Substitutions in a minibinder against a bacterial dUTPase

The target is deoxyuridine 5'-triphosphate nucleotidohydrolase (dUTPase) from Candidatus Riesia pediculischaeffi, an enzyme that hydrolyses dUTP. The binding site consists mostly of loops, with some helix and strand residues, and mixes charged side chains, nonpolar patches and exposed backbone.

Target sequence: MKKRVNIKILKDYARKAISIPQYSTSGSAGLDIRVILDDPINLHPKDSVLLSTGIAIHMEDEEMAAIILPRSGLAHKFGIILNNSVGLIDSDYQGEIMIPILNNGKDDFLIQPGYRIAQIVFFPIVKVEFEIVQSFSKISSRNNRGFGHSGI

Starting 70-residue minibinder: ERDLTPEEFAELSRRYQEAFVDSVSSSSPEIRRKRRRLQRLFYRLYEEIKKGDLKITEEEFDELVEEALA

Predicted complex (target, then binder):
């Protein structure tokens, strides 16, 4: 069963045709997010721009979070990524979703009004309390090894 | 058939750009060249249509896109 999340279409953009994020297929993990722009932006290699979406969300459920990710096709094929790598959205955040796009590719990228520039993924999180210990009670096969060998 | 408004042009060109990006598996030199041509075309045409210096129909738009991708 789907979780309900409140979404607000921001009043400053009310005259624009805002498309709320949608899953593209039944198997999609993320929802596409479209930019709000008056005019196209020609984004040069190595430049970045902070883009408005015209929407805000409030998850309220402290056991969930969302992340903003690049669209894999844009990132893989053309180097269009997020300047902050990924955008973490906390459950109590109510501000506009803003998307910092970086052109890490070789050519200009034209960002047109309404372009599907990124995606949002919602997921459950685990809240933790740490317990300070002097040693671990069970030694794993990995132990302290981080690089290279499976057998000592 | 009638002339596209600036808003209609922007939506149509966005749909073509999205479809082009989705249709390619890689960024070969030929794909890069075609994408640059398409983006340059869309950026130029938008400026002219918004100023009122150019009027094109959807059919004329399709012809220009085909030429840019040739």

All structures are computed, and every ranking reflects a prediction about the interface rather than a measurement.

In the starting model, the binder's first helix lies against target Q112, Y115 and R116, the following loop meets target K77 and F78, and the second helix reaches target K106 to L110 and D39 to N42. Each mutant is compared with the parent, meaning the best design so far.

F42Y, in the binder's second helix, ranks lower than the starting design. Either ring only grazes target L110 and Q112, so the added hydroxyl finds no partner. Binder Q39 loses contact with target F109, and binder Y46 with target D39, which suggests a small displacement of the helix.

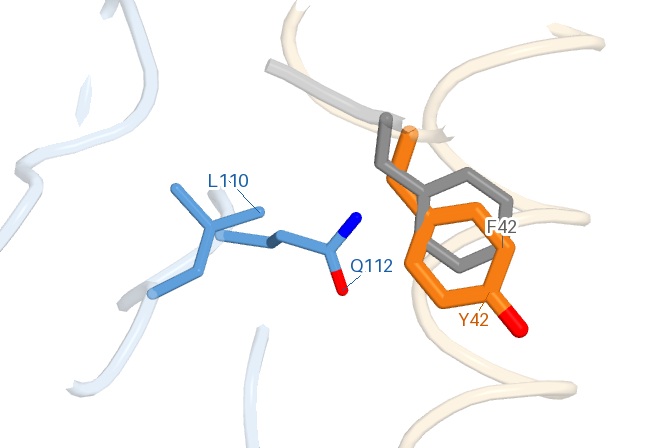
F42Y beside target L110 and Q112, with the old side chain in gray, the new one in orange and target residues in blue. Each close-up shows one of several predicted models, with close polar atoms joined by dashes; the text counts only contacts that most of the models share.

S13T, in the first helix, ranks far lower. Threonine keeps the side-chain hydrogen bond to target Q112, but the backbone bond disappears, as do the salt bridges from binder D22 to target R71 and R116. The branched side chain may disturb how the helix sits.

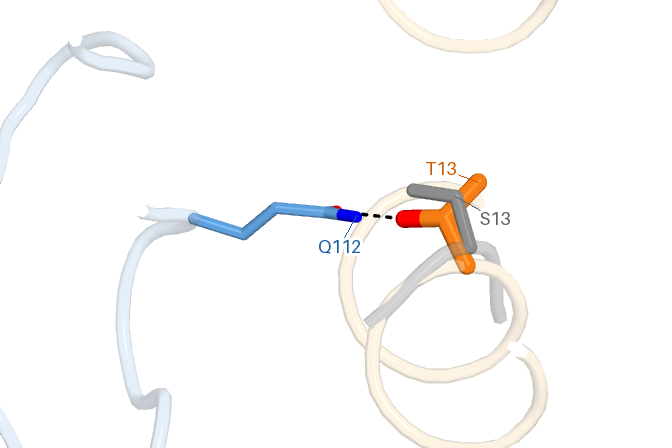
S13T beside target Q112.

The A10S mutant ranks higher and becomes the parent. Alanine at this first-helix position brushes target Q112, and serine adds only a glancing contact with target P113. Binder R32 is no longer close to the like charge of target K106, which might help, but the contacts offer no clear explanation.

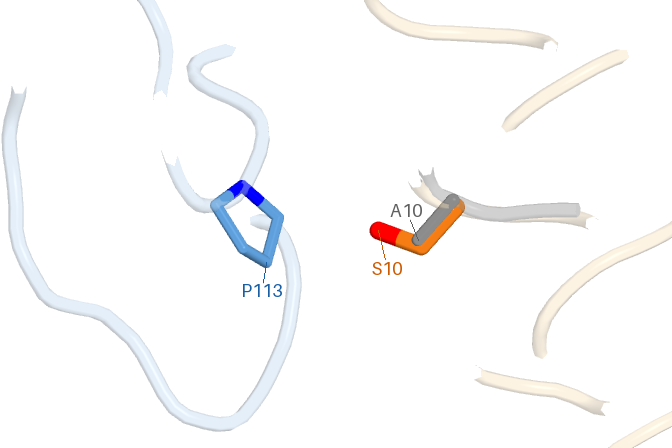
A10S beside target P113.

Next door, F9Y ranks lower than this new parent. Neither residue makes steady contact with the target, so the effect is presumably indirect. Hydrogen bonds are redistributed, with gains at binder R14 and D22 and losses at binder S13, E18 and V21.

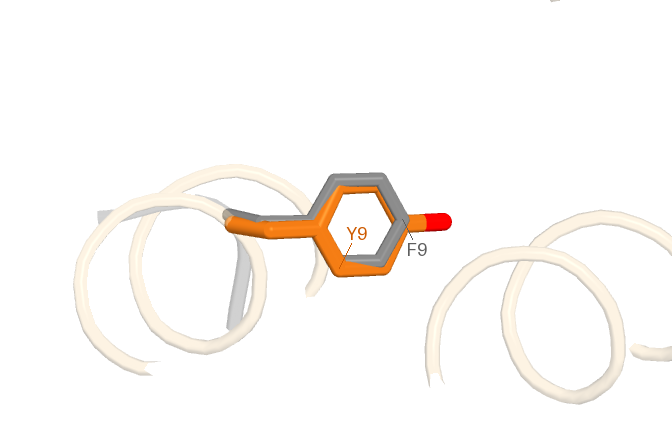
F9Y, with no target residue near enough to be drawn.

With R14I, in the first helix, the design ranks far lower. Isoleucine still rests against target Q112, G114 and Y115, and it removes a positive charge near target R34, which might seem helpful. However, despite new nonpolar contacts elsewhere, binder E18 loses its salt bridge to target R34, and binder D22 its bridge to target R71. Arginine may help keep this charged network aligned.

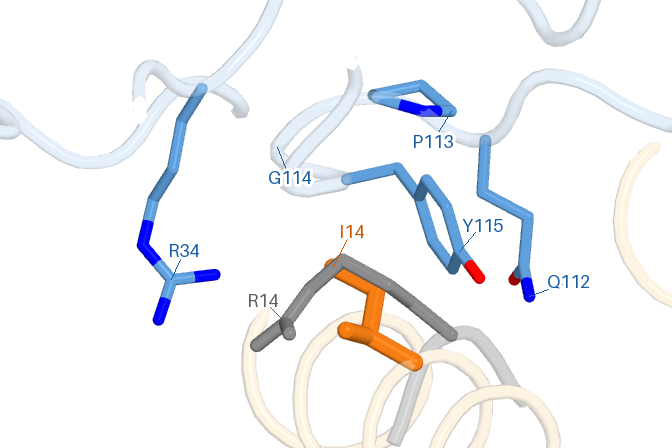
R14I among target R34, Q112, P113, G114 and Y115.

Q39M, in the second helix, ranks lower. Methionine preserves the packing against target F109 and L110 but cannot replace the hydrogen bond from glutamine to the backbone of target D108. Binder R35 also loses its bond to that backbone, so packing alone appears insufficient here.

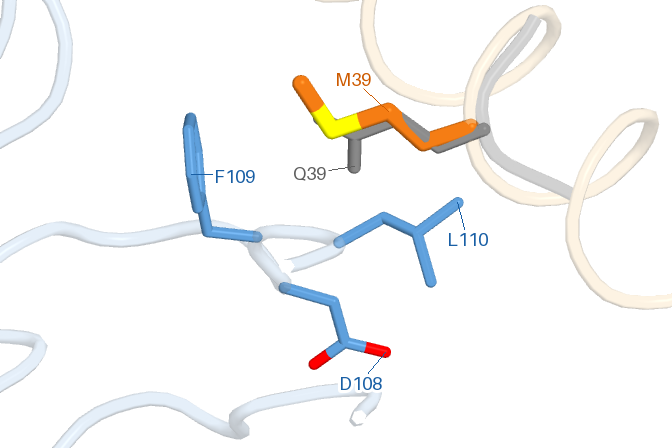
Q39M beside target D108, F109 and L110.

The first-helix substitution Q17I ranks far lower. Glutamine hydrogen-bonds to target Q112 and the backbone of target L110, whereas isoleucine retains only the contact with target Y115. An amide can both donate and accept hydrogen bonds, which probably suits this polar stretch better than a hydrocarbon does.

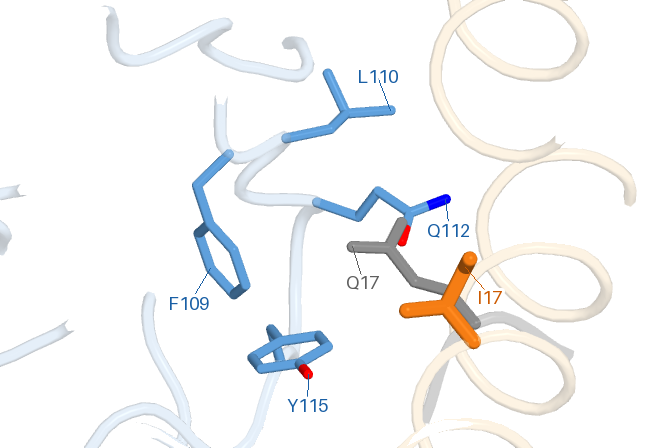
Q17I among target F109, L110, Q112 and Y115.

E18K, one residue along, ranks far lower too. Glutamate forms salt bridges with target R34 and R116, bonds to the R116 backbone and lies against target Y115. The mutant adopts a different pose, in which lysine merely skims target D39. Repulsion from the target arginines is a likely cause.

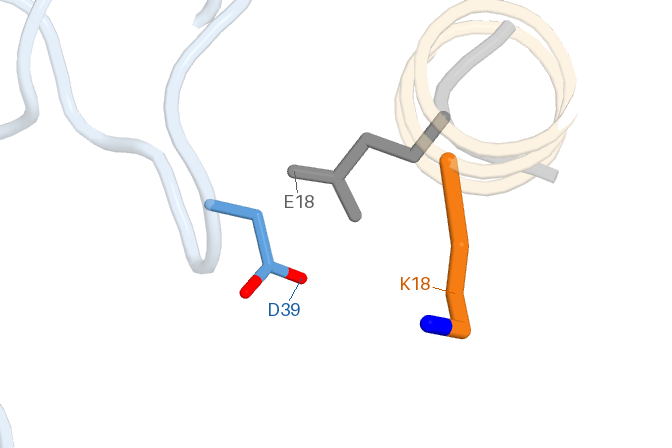
E18K near target D39, with the old binder laid onto the new pose.

Q39N gives a mutant that ranks lower. Asparagine keeps an amide but is one methylene shorter. It stays against target L110 and finds a hydrogen bond to target N42, yet no longer engages target F109 or the D108 backbone. The new bond apparently does not compensate.

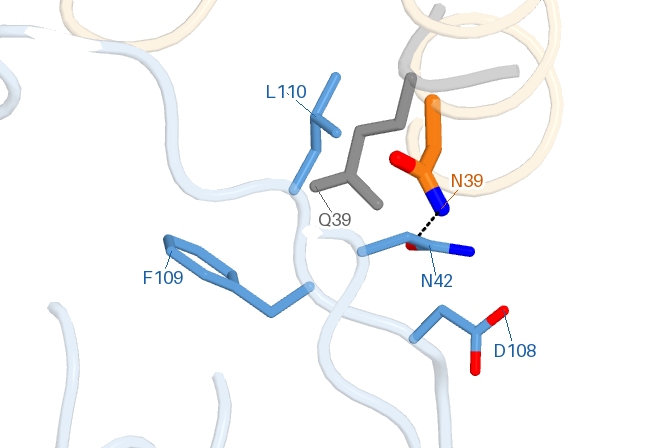
Q39N among target N42, D108, F109 and L110.

R35L, in the second helix, ranks higher and is carried forward with A10S. Leucine keeps the contact with target F78 while giving up arginine's salt bridge to target D107 and its hydrogen bond to the D108 backbone. Meanwhile, binder Q39 regains a bond to the backbone of target L110 that the starting design also makes. That bond, together with a nonpolar partner for the aromatic ring, may outweigh the losses.

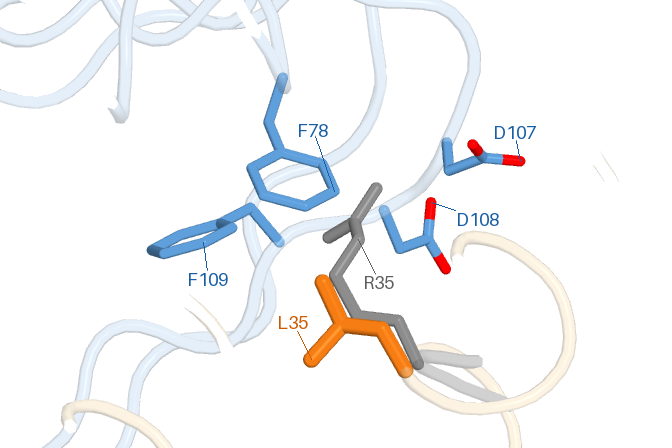
R35L among target F78, D107, D108 and F109.

Repeated on this parent, Q39N again ranks lower. Glutamine here bonds to the backbone of target D108 and L110 and lies against F109 and L110, while asparagine keeps only the L110 packing. This supports the inference that reach matters as well as polarity.

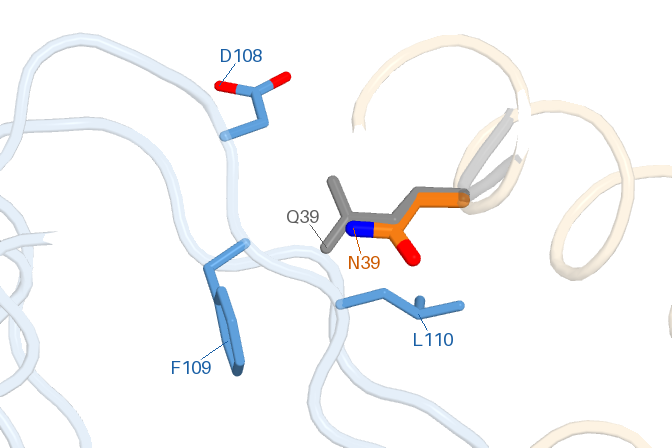
Q39N beside target D108, F109 and L110.

The R14W mutant ranks far lower. Tryptophan covers target Q112, G114 and Y115 as arginine does, also leans on target R34, and bonds through its backbone to Q112. Elsewhere, binder E18 gains a salt bridge to target R71, but binder D22 loses its bridge to target R116 and binder S13 its side-chain bond to Q112. As with isoleucine, disturbance of the surrounding polar contacts may cost more than the added packing provides.

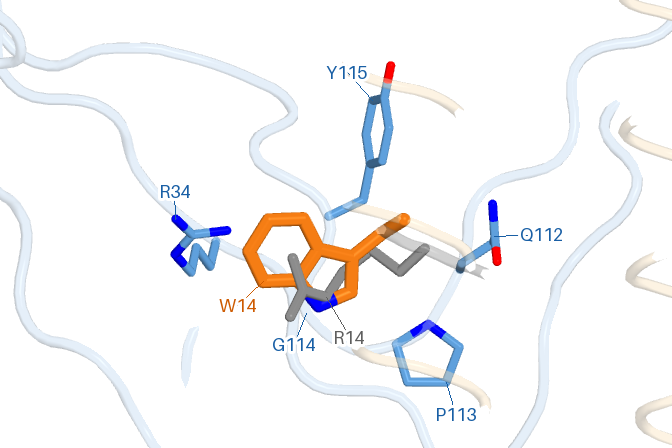
R14W among target R34, Q112, P113, G114 and Y115.

E18L ranks far lower than the parent. Leucine sits against target Y115 and R116 but cannot make glutamate's salt bridges to target R34 and R116 or its bond to the R116 backbone. Together with the lysine result, this points to a need for negative charge at this position.

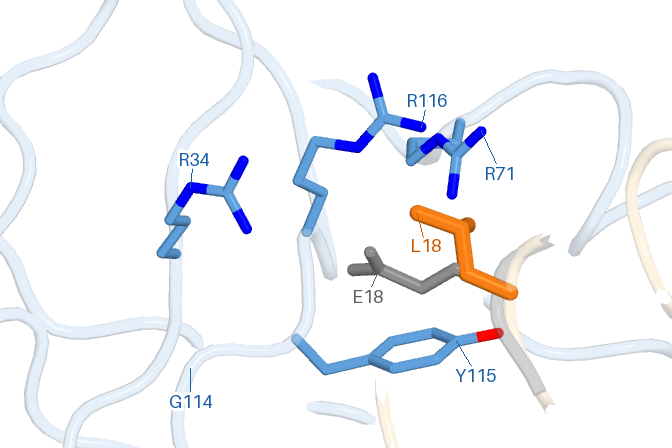
E18L among target R34, R71, G114, Y115 and R116.

Y43L, in the second helix, leaves the ranking about unchanged, and the parent is kept. Tyrosine lies across target P40, N42 and L110, while leucine only lightly meets N42 and L110. The ring's packing therefore seems to contribute little to predicted binding.

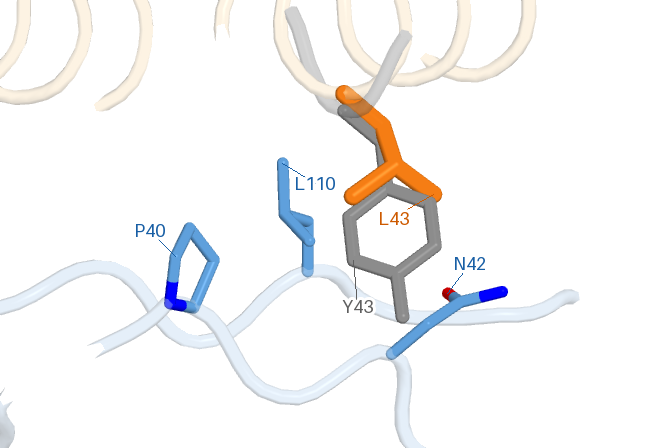
Y43L beside target P40, N42 and L110.

R32P, early in the second helix, ranks far lower. Arginine rests against target K106 and D107 and forms a salt bridge with the latter, whereas proline has no stable target contact. Binder S27, in the preceding loop, also lets go of target K77 and F78. Proline restricts the backbone and lacks an amide hydrogen, so it may distort the junction of loop and helix.

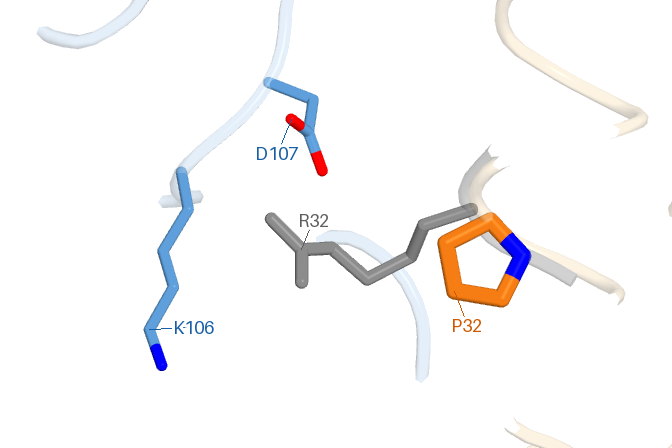
R32P beside target K106 and D107.

S13A ranks about level with the parent and is not retained. Alanine only grazes target Q112, without serine's side-chain and backbone hydrogen bonds to it. Those bonds thus appear dispensable, and the large drop with threonine more plausibly reflects bulk or branching, although that mutant comes from an earlier parent.

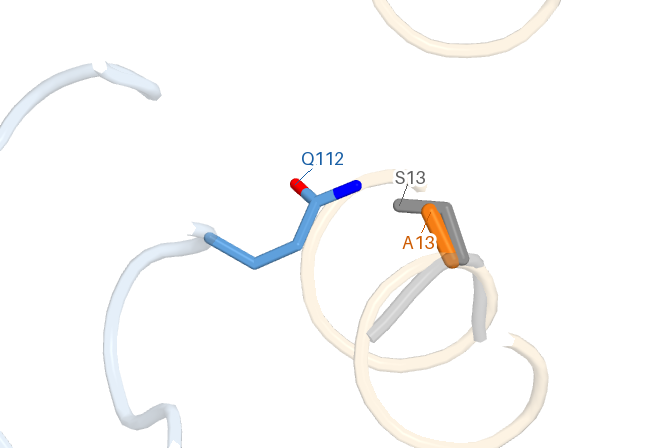
S13A beside target Q112.

The best design carries A10S and R35L. It ranks far higher than the starting design, and its interface is predicted with confidence.

Final sequence: ERDLTPEEFSELSRRYQEAFVDSVSSSSPEIRRKLRRLQRLFYRLYEEIKKGDLKITEEEFDELVEEALA

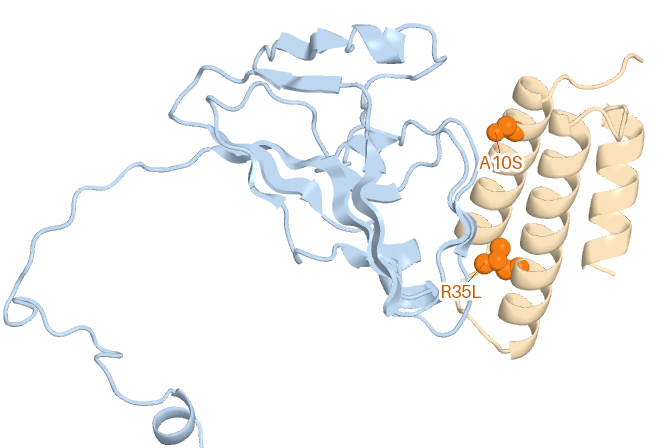
The final complex, with the target in pale blue, the binder in pale orange and the side chains introduced by A10S and R35L as orange spheres.

Against this target, the predictions favor a first helix with an acidic side chain at binder position 18, facing target R34 and R116, glutamine at binder 17 for hydrogen bonding, and arginine at binder 14 despite the like charge nearby. In the binder's second helix they favor arginine at 32 against target D107, nonpolar leucine at 35 against target F78, and glutamine at 39, whose amide reaches the target backbone at D108 and L110. Serine is preferred to alanine at binder 10, for unclear reasons. A small residue, serine or alanine, suits binder 13, and either tyrosine or leucine serves at binder 43.

The binder substitutions that the predictions disfavor are hydrophobic residues at 14, 17, 18 or 39, a positive charge at 18, a shorter amide at 39, threonine at 13, proline at 32, and tyrosine in place of phenylalanine at 9 or 42.